# Shaping a minibinder for a GntR-family regulator

A protein surface that mixes arginines with small nonpolar side chains and exposed backbone poses an awkward problem: a binder must cover the greasy patches without leaving charges or hydrogen-bonding groups stranded. The site studied here, on a putative GntR-family transcriptional regulator from Deinococcus, was such a surface.

Target sequence: MLQENNGEAGLLHWLGGQIDPHSGVPIYLQVRQALTRAVQRGTLRPGDGLPTVRALASELRLAPSTITRAYAELQRGGLIESRAGAGTTVSPQAKQSLARAESQEGLLEELRDILHRLFASGMSPADVQANVAQVIQGLGREAR

Starting minibinder, 73 residues: SEEAKRAGDEFLEILREEGADAAIEGLDEFAKSISPDFNEQNFDYVVENSEGVSDNDFDRFVIHAGEVLLDMQ

Folding the sequences together gives this model.
Amino acid sequence: MLQENNGEAGLLHWLGGQIDPHSGVPIYLQVRQALTRAVQRGTLRPGDGLPTVRALASELRLAPSTITRAYAELQRGGLIESRAGAGTTVSPQAKQSLARAESQEGLLEELRDILHRLFASGMSPADVQANVAQVIQGLGREAR
Amino acid sequence: SEEAKRAGDEFLEILREEGADAAIEGLDEFAKSISPDFNEQNFDYVVENSEGVSDNDFDRFVIHAGEVLLDMQ
Repeated sequence: MLQENNGEAGLLHWLGGQIDPHSGVPIYLQVRQALTRAVQRGTLRPGDGLPTVRALASELRLAPSTITRAYAELQRGGLIESRAGAGTTVSPQAKQSLARAESQEGLLEELRDILHRLFASGMSPADVQANVAQVIQGLGREAR
Repeated sequence: SEEAKRAGDEFLEILREEGADAAIEGLDEFAKSISPDFNEQNFDYVVENSEGVSDNDFDRFVIHAGEVLLDMQ
């Protein structure tokens, strides 16, 4: 009963403790990582509520756009969802989404996204291929 | 900028008067165009000028808008 009545407030406080503005790591990434770890560990379970964007931004003294970026990345990754009347909650598929993201298929999808962004930045396919080949060669030597 | 304010005001009007579903539909239509009007500046304007919008409608809209911005990279 007490946990249910103070669950969102407890999460707000816990998130504040997970964020270090002076670490050099972008704050939105720290928020995303903390919530991802909470889902992985089972301390956030499917259906559990997350703080509103504005409440978390206020607690952490951050711009709401910083929180929005973290939440958007979590929602695109399938960890959270926002529903009319229900607020923002951990997705019923959060564990499945995490498992897929760590699979070979999920990792290859991430690679495809990175390559598209390299093309969009103006690199030619030949330049991208050469740079990827150099990375692969370096990784192959380290694995030896 | 003045252009970001005008575009942001359009989304805010829909969000306030018609709710998150209507505003998201407008975003999705703009995101599919070759020359989308939605961008980081008018997103920031919406976020900063959201008085009178419920937290539920605000969150539903801005999280979805954030996803749209990620896809535009």

All structures and outcomes below were computed from models of the interface, not measured.

At the start, the binder's fourth helix lay across the target from T52 and V53 to Q75 and R76, while the preceding binder loop hydrogen-bonded to target R54. Each step applied one or two swaps to the template, meaning the best design so far.

## 1. S54T

The loop swap S54T left predicted binding about the same. Threonine kept serine's backbone hydrogen bond to target R54, an interaction that needs no particular side chain. The starting design remained the template.

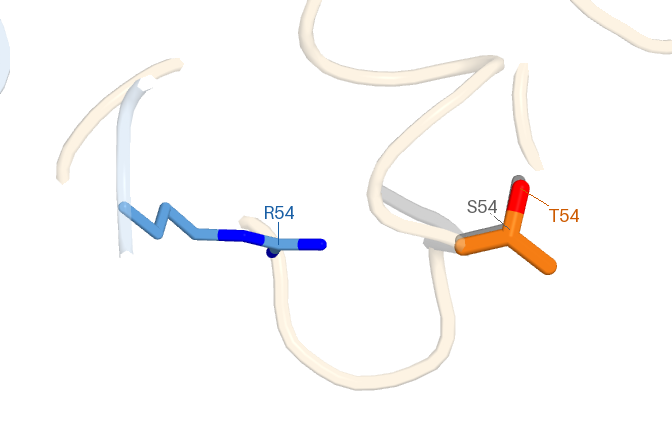
S54T beside target R54, with the old side chain gray, the new one orange and the target blue. The close-ups each come from a single predicted structure, whose polar contacts are dashed; a bond that most other predictions lack is treated as absent in the text.

## 2. L27H

L27H, in the second helix, was predicted to boost binding and entered the template. Neither leucine nor histidine touched the target consistently, and elsewhere binder N56 lost its packing against target A84. These contacts did not explain the gain.

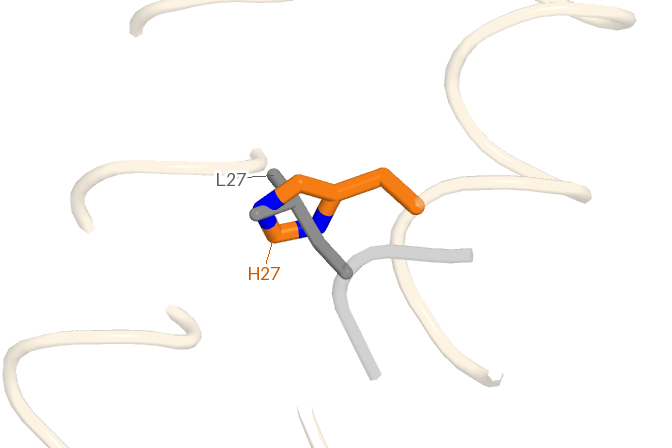
L27H, with no target residue near enough to draw.

## 3. F58W

With F58W in the fourth helix, the design was predicted to bind worse. Tryptophan rested against target V53 and R54, just as phenylalanine had. The larger ring found no new partner and may have fitted the space less comfortably.

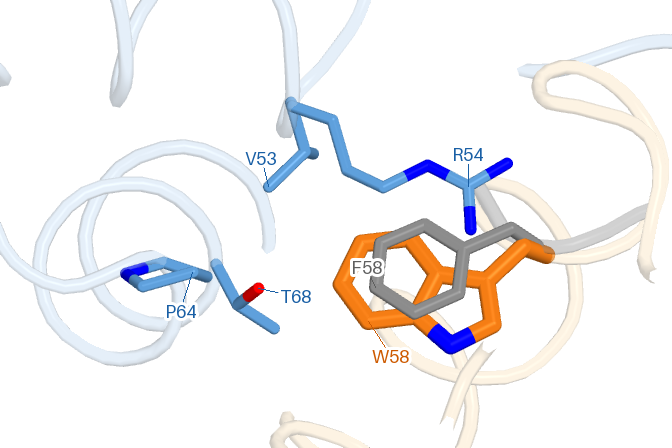
F58W among target V53, R54, P64 and T68.

## 4. E67I

Farther along the fourth helix, E67I was predicted to boost binding. Glutamate had hydrogen-bonded to target Q75 and lain against Q75 and R76. Isoleucine gave up the hydrogen bond but kept both neighbors and added target A72, while binder N56 regained target A84.

Covering alanine's methyl group and the carbon stems of glutamine and arginine was plausibly worth more than a hydrogen bond competing with water. The template now carried L27H + E67I.

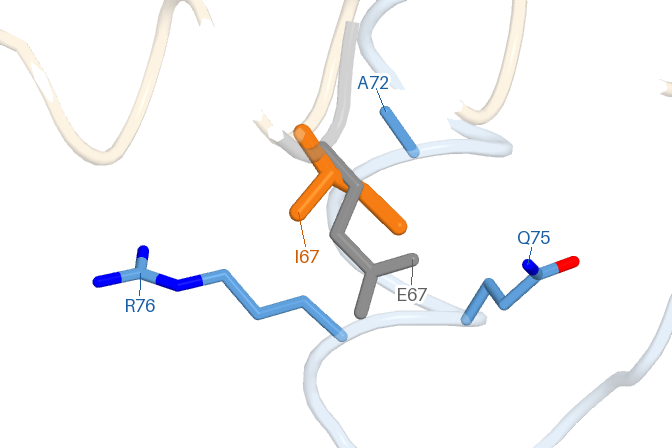
E67I beside target A72, Q75 and R76.

## 5. S54T

Repeated on the updated template, S54T was predicted to diminish binding. This time threonine only grazed target R54, and the backbone hydrogen bond was gone. Its branched side chain may have shifted the loop, though why that happened only on this template was unclear.

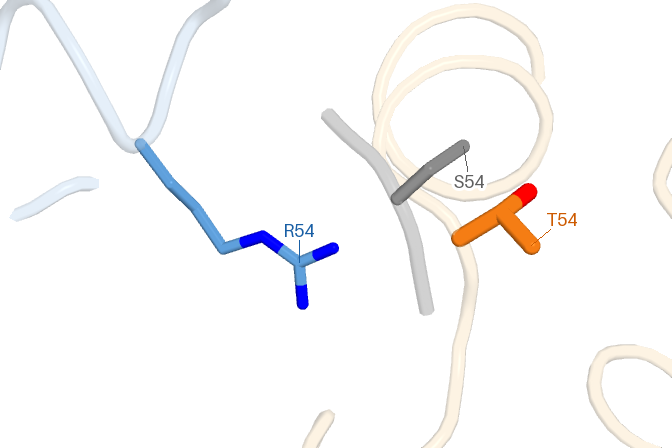
S54T next to target R54.

## 6. D44N + R60G

Together, D44N + R60G made little difference to predicted binding and were not kept. Position 44, in the third helix, only brushed target S65 with either side chain. In the fourth helix, arginine had lain along target S82, R83 and A84, whereas glycine scarcely reached that region.

Binder A20 picked up target A84, binder N56 traded contacts with target R83 and A84 for packing against G85, and binder I67 lost target R76. Such rearrangements may have balanced out.

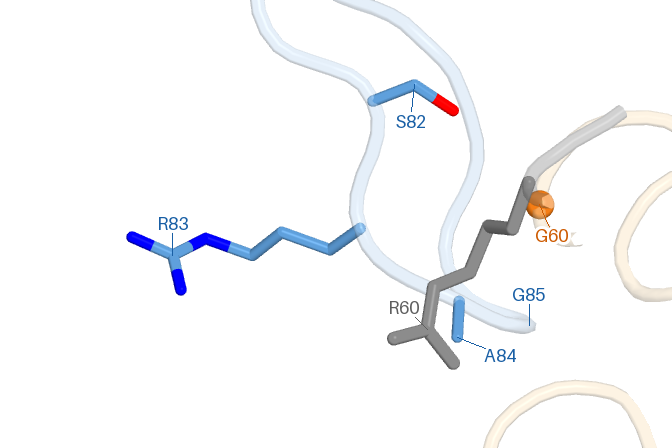
R60G near target S82, R83, A84 and G85.

## 7. Q73D

At the binder's C-terminus, Q73D was predicted to diminish binding. Glutamine had lightly touched target R69, while aspartate made no lasting contact. So small a loss hardly explained the result, but placing an acid near an arginine had not produced a salt bridge.

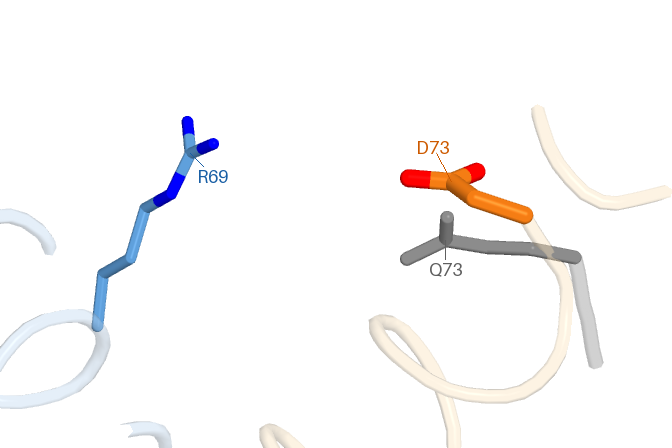
Q73D near target R69.

## 8. N56D

Predicted binding was essentially unchanged by N56D, early in the fourth helix, so the template stood. Asparagine had hydrogen-bonded to the backbone of target R83 and G85 and leaned on A84. Aspartate, which lacks the amide's donor group, kept only the G85 bond, suggesting that the other contacts were dispensable.

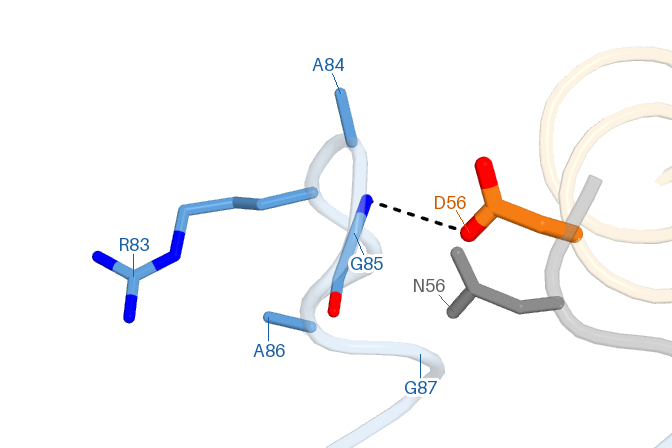
N56D alongside target R83 through G87.

## 9. S50E

The S50E variant was predicted to bind far worse. In the loop, serine had held target R54 through both backbone and side-chain hydrogen bonds, but glutamate made no stable contact. Binder V53 and S54 also lost their bonds to that arginine, and binder V47 left target P64, although binder F43 gained target R69.

The small serine probably helped shape the loop around the arginine, a job that a complementary charge on a longer side chain could not do.

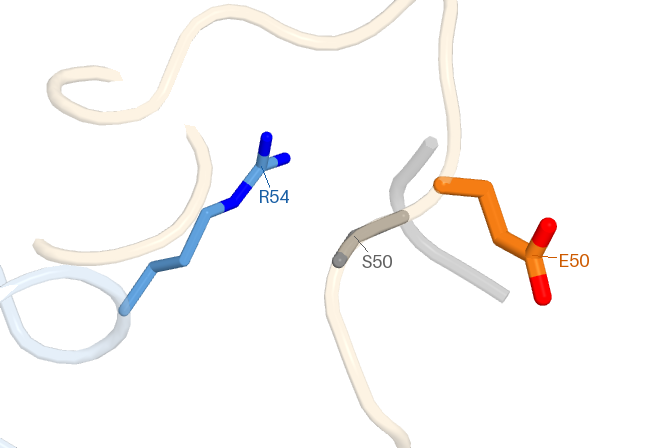
S50E beside target R54.

## 10. D55P + I67R

The fourth-helix pair D55P + I67R was predicted to diminish binding sharply. Proline still touched target T52 but lost aspartate's salt bridge to target R54. Arginine at 67 kept target Q75 and R76 but lost A72, and brought like charges together. Binder S54 and N56 also shed contacts. Either swap could have been costly, and this step could not separate them.

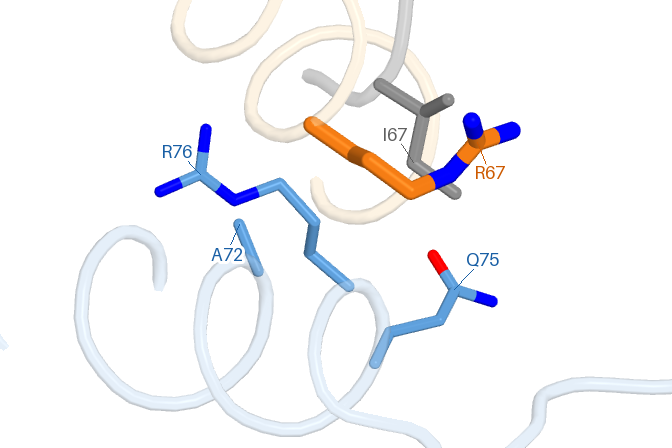
I67R with target A72, Q75 and R76.

## 11. I67T

I67T gave a design predicted to bind worse. Threonine retained target R76 but not A72 or Q75, while binder I63 gained target V53. Threonine branches like isoleucine but is shorter and polar, so the position appeared to need nonpolar reach as well as branching.

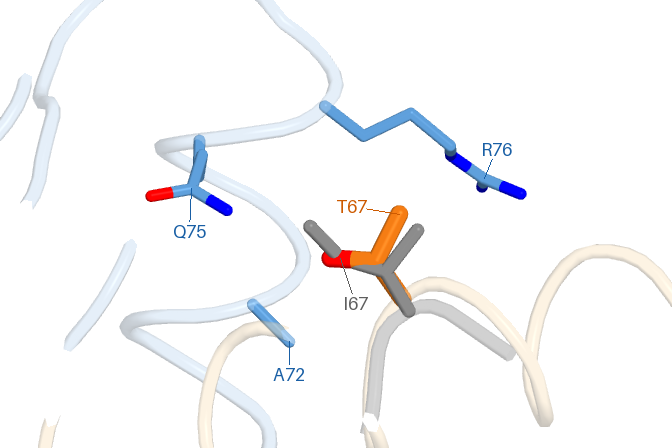
I67T near target A72, Q75 and R76.

## 12. F58L

F58L was predicted to diminish binding. Leucine stayed against target R54 but no longer reached target V53, and binder S54 lost its backbone bond to the arginine. New contacts from binder D44 to target S65 and binder V47 to target R54 apparently could not replace the broad, flat ring.

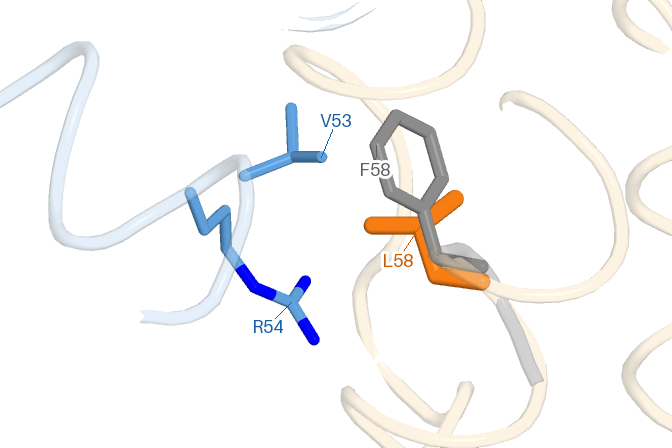
F58L beside target V53 and R54.

## 13. V53D

With V53D in its loop, the binder was predicted to bind far worse. Its valine had made a backbone hydrogen bond to target R54. The variant could not be placed reliably on the target, so its contacts were unknown. One possibility was that replacing a nonpolar side chain with a charge unsettled the loop.

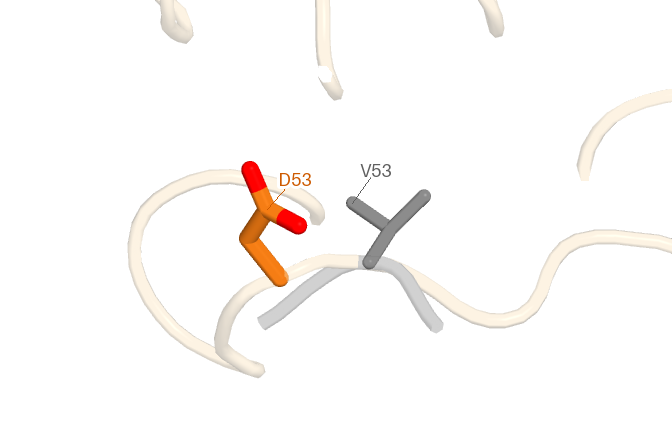
Binder V53D laid onto the template's pose, with no target residue near enough to draw.

## 14. I67K

I67K was predicted to diminish binding greatly. Where isoleucine had covered target A72, Q75 and R76, lysine only skimmed A72 and Q75. Binder S54 also lost target R54, and binder N56 lost target A84. Poorer packing and repulsion from target R76 were likely causes, consistent with the step containing I67R.

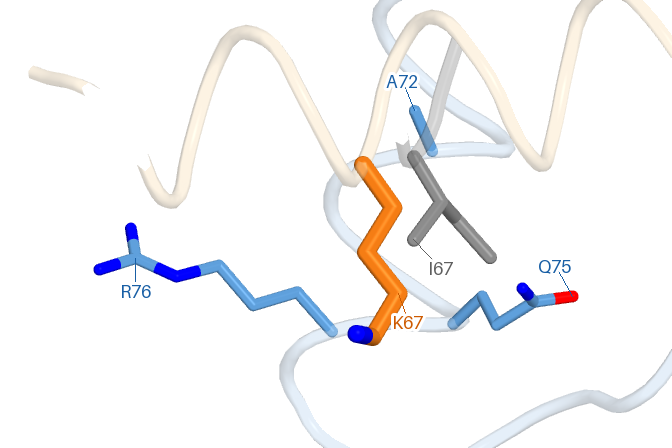
I67K beside target A72, Q75 and R76.

## 15. F58T

The F58T design was predicted to bind worse. Threonine lost the ring's packing against target V53 and R54, and binder S50, V53 and S54 all lost their backbone bonds to that arginine, although binder D44 gained contacts with target S65. The phenylalanine may therefore have held the arginine where the loop could meet it.

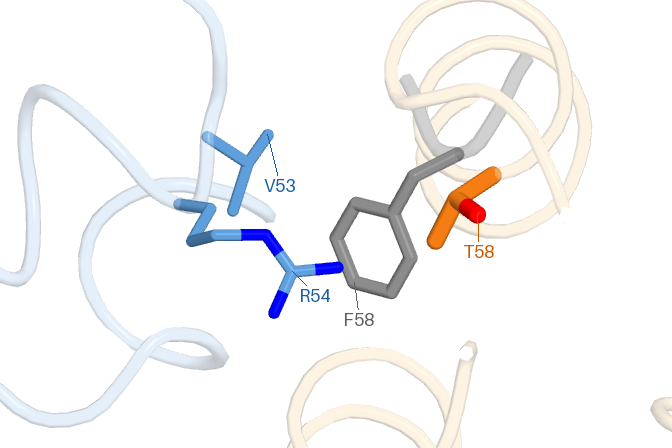
F58T near target V53 and R54.

## 16. V47M + G66K

V47M + G66K was predicted to boost binding, and both swaps joined the template. In the third helix, methionine kept valine's contact with target P64 and extended to S65. In the fourth, glycine had scarcely met target A72, whereas lysine lay across T68, R69 and A72, presumably using its carbon stem.

Meanwhile, binder F43 lost target T68, and binder L70 lost target A72 and E73. The longer side chains seemed to repay those losses, but neither swap was tested alone.

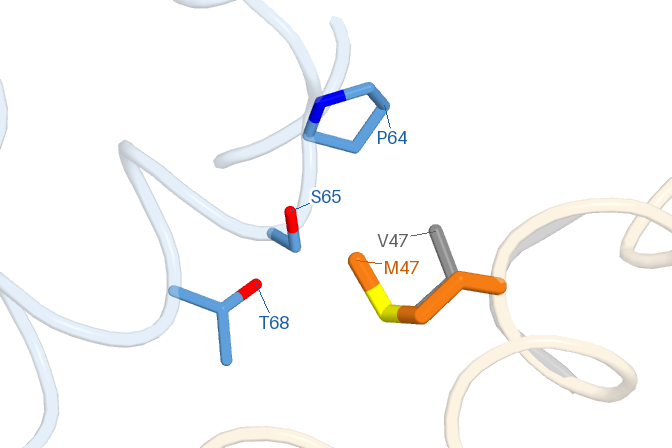
V47M beside target P64, S65 and T68.

## 17. F58T

On this template, F58T was predicted to diminish binding severely. Threonine again lost hold of target V53 and R54, and binder S50 and V53 lost their backbone bonds to the arginine. Binder M47 moved from target S65 toward target V53 and R54, but evidently could not stand in for the ring.

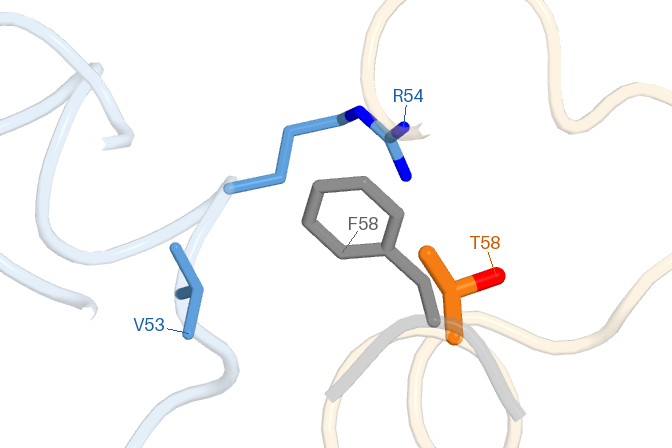
F58T with target V53 and R54.

## The resulting design

The best design carried L27H + V47M + G66K + E67I. It was predicted to bind far better than the start, with a confidently modelled interface.

Final sequence: SEEAKRAGDEFLEILREEGADAAIEGHDEFAKSISPDFNEQNFDYVMENSEGVSDNDFDRFVIHAKIVLLDMQ

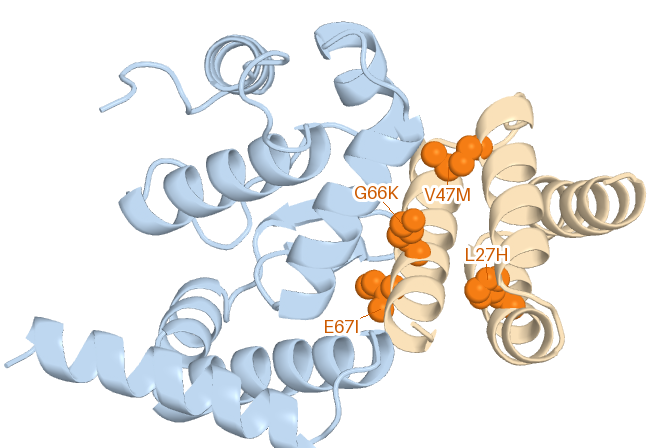
The whole final complex, with the target pale blue, the binder pale orange and side chains that differ from the start as orange spheres.

## What this target wants from a binder

The predictions favored a close fit around target R54: hydrogen bonds from the binder's S50, V53 and S54 loop, a salt bridge from binder D55, and phenylalanine at 58 spanning target V53 and R54. They disfavored acids at binder positions 50 and 53, and every replacement tried at 58, larger or smaller. Serine was the safer choice at 54.

Along the fourth helix, they favored nonpolar isoleucine at 67 against target A72, Q75 and R76, over shorter polar or charged side chains, especially positive ones. Binder D59, V62, I63, L70 and D71 also lined the interface but were never varied, while positions 56 and 60 tolerated the swaps tried.

The long side chains of M47 and K66 were favored as a pair. Histidine at 27 was preferred to leucine, and glutamine at 73 to aspartate, for reasons the contacts left open. Despite the site's arginines, simply adding negative charge never improved predicted binding.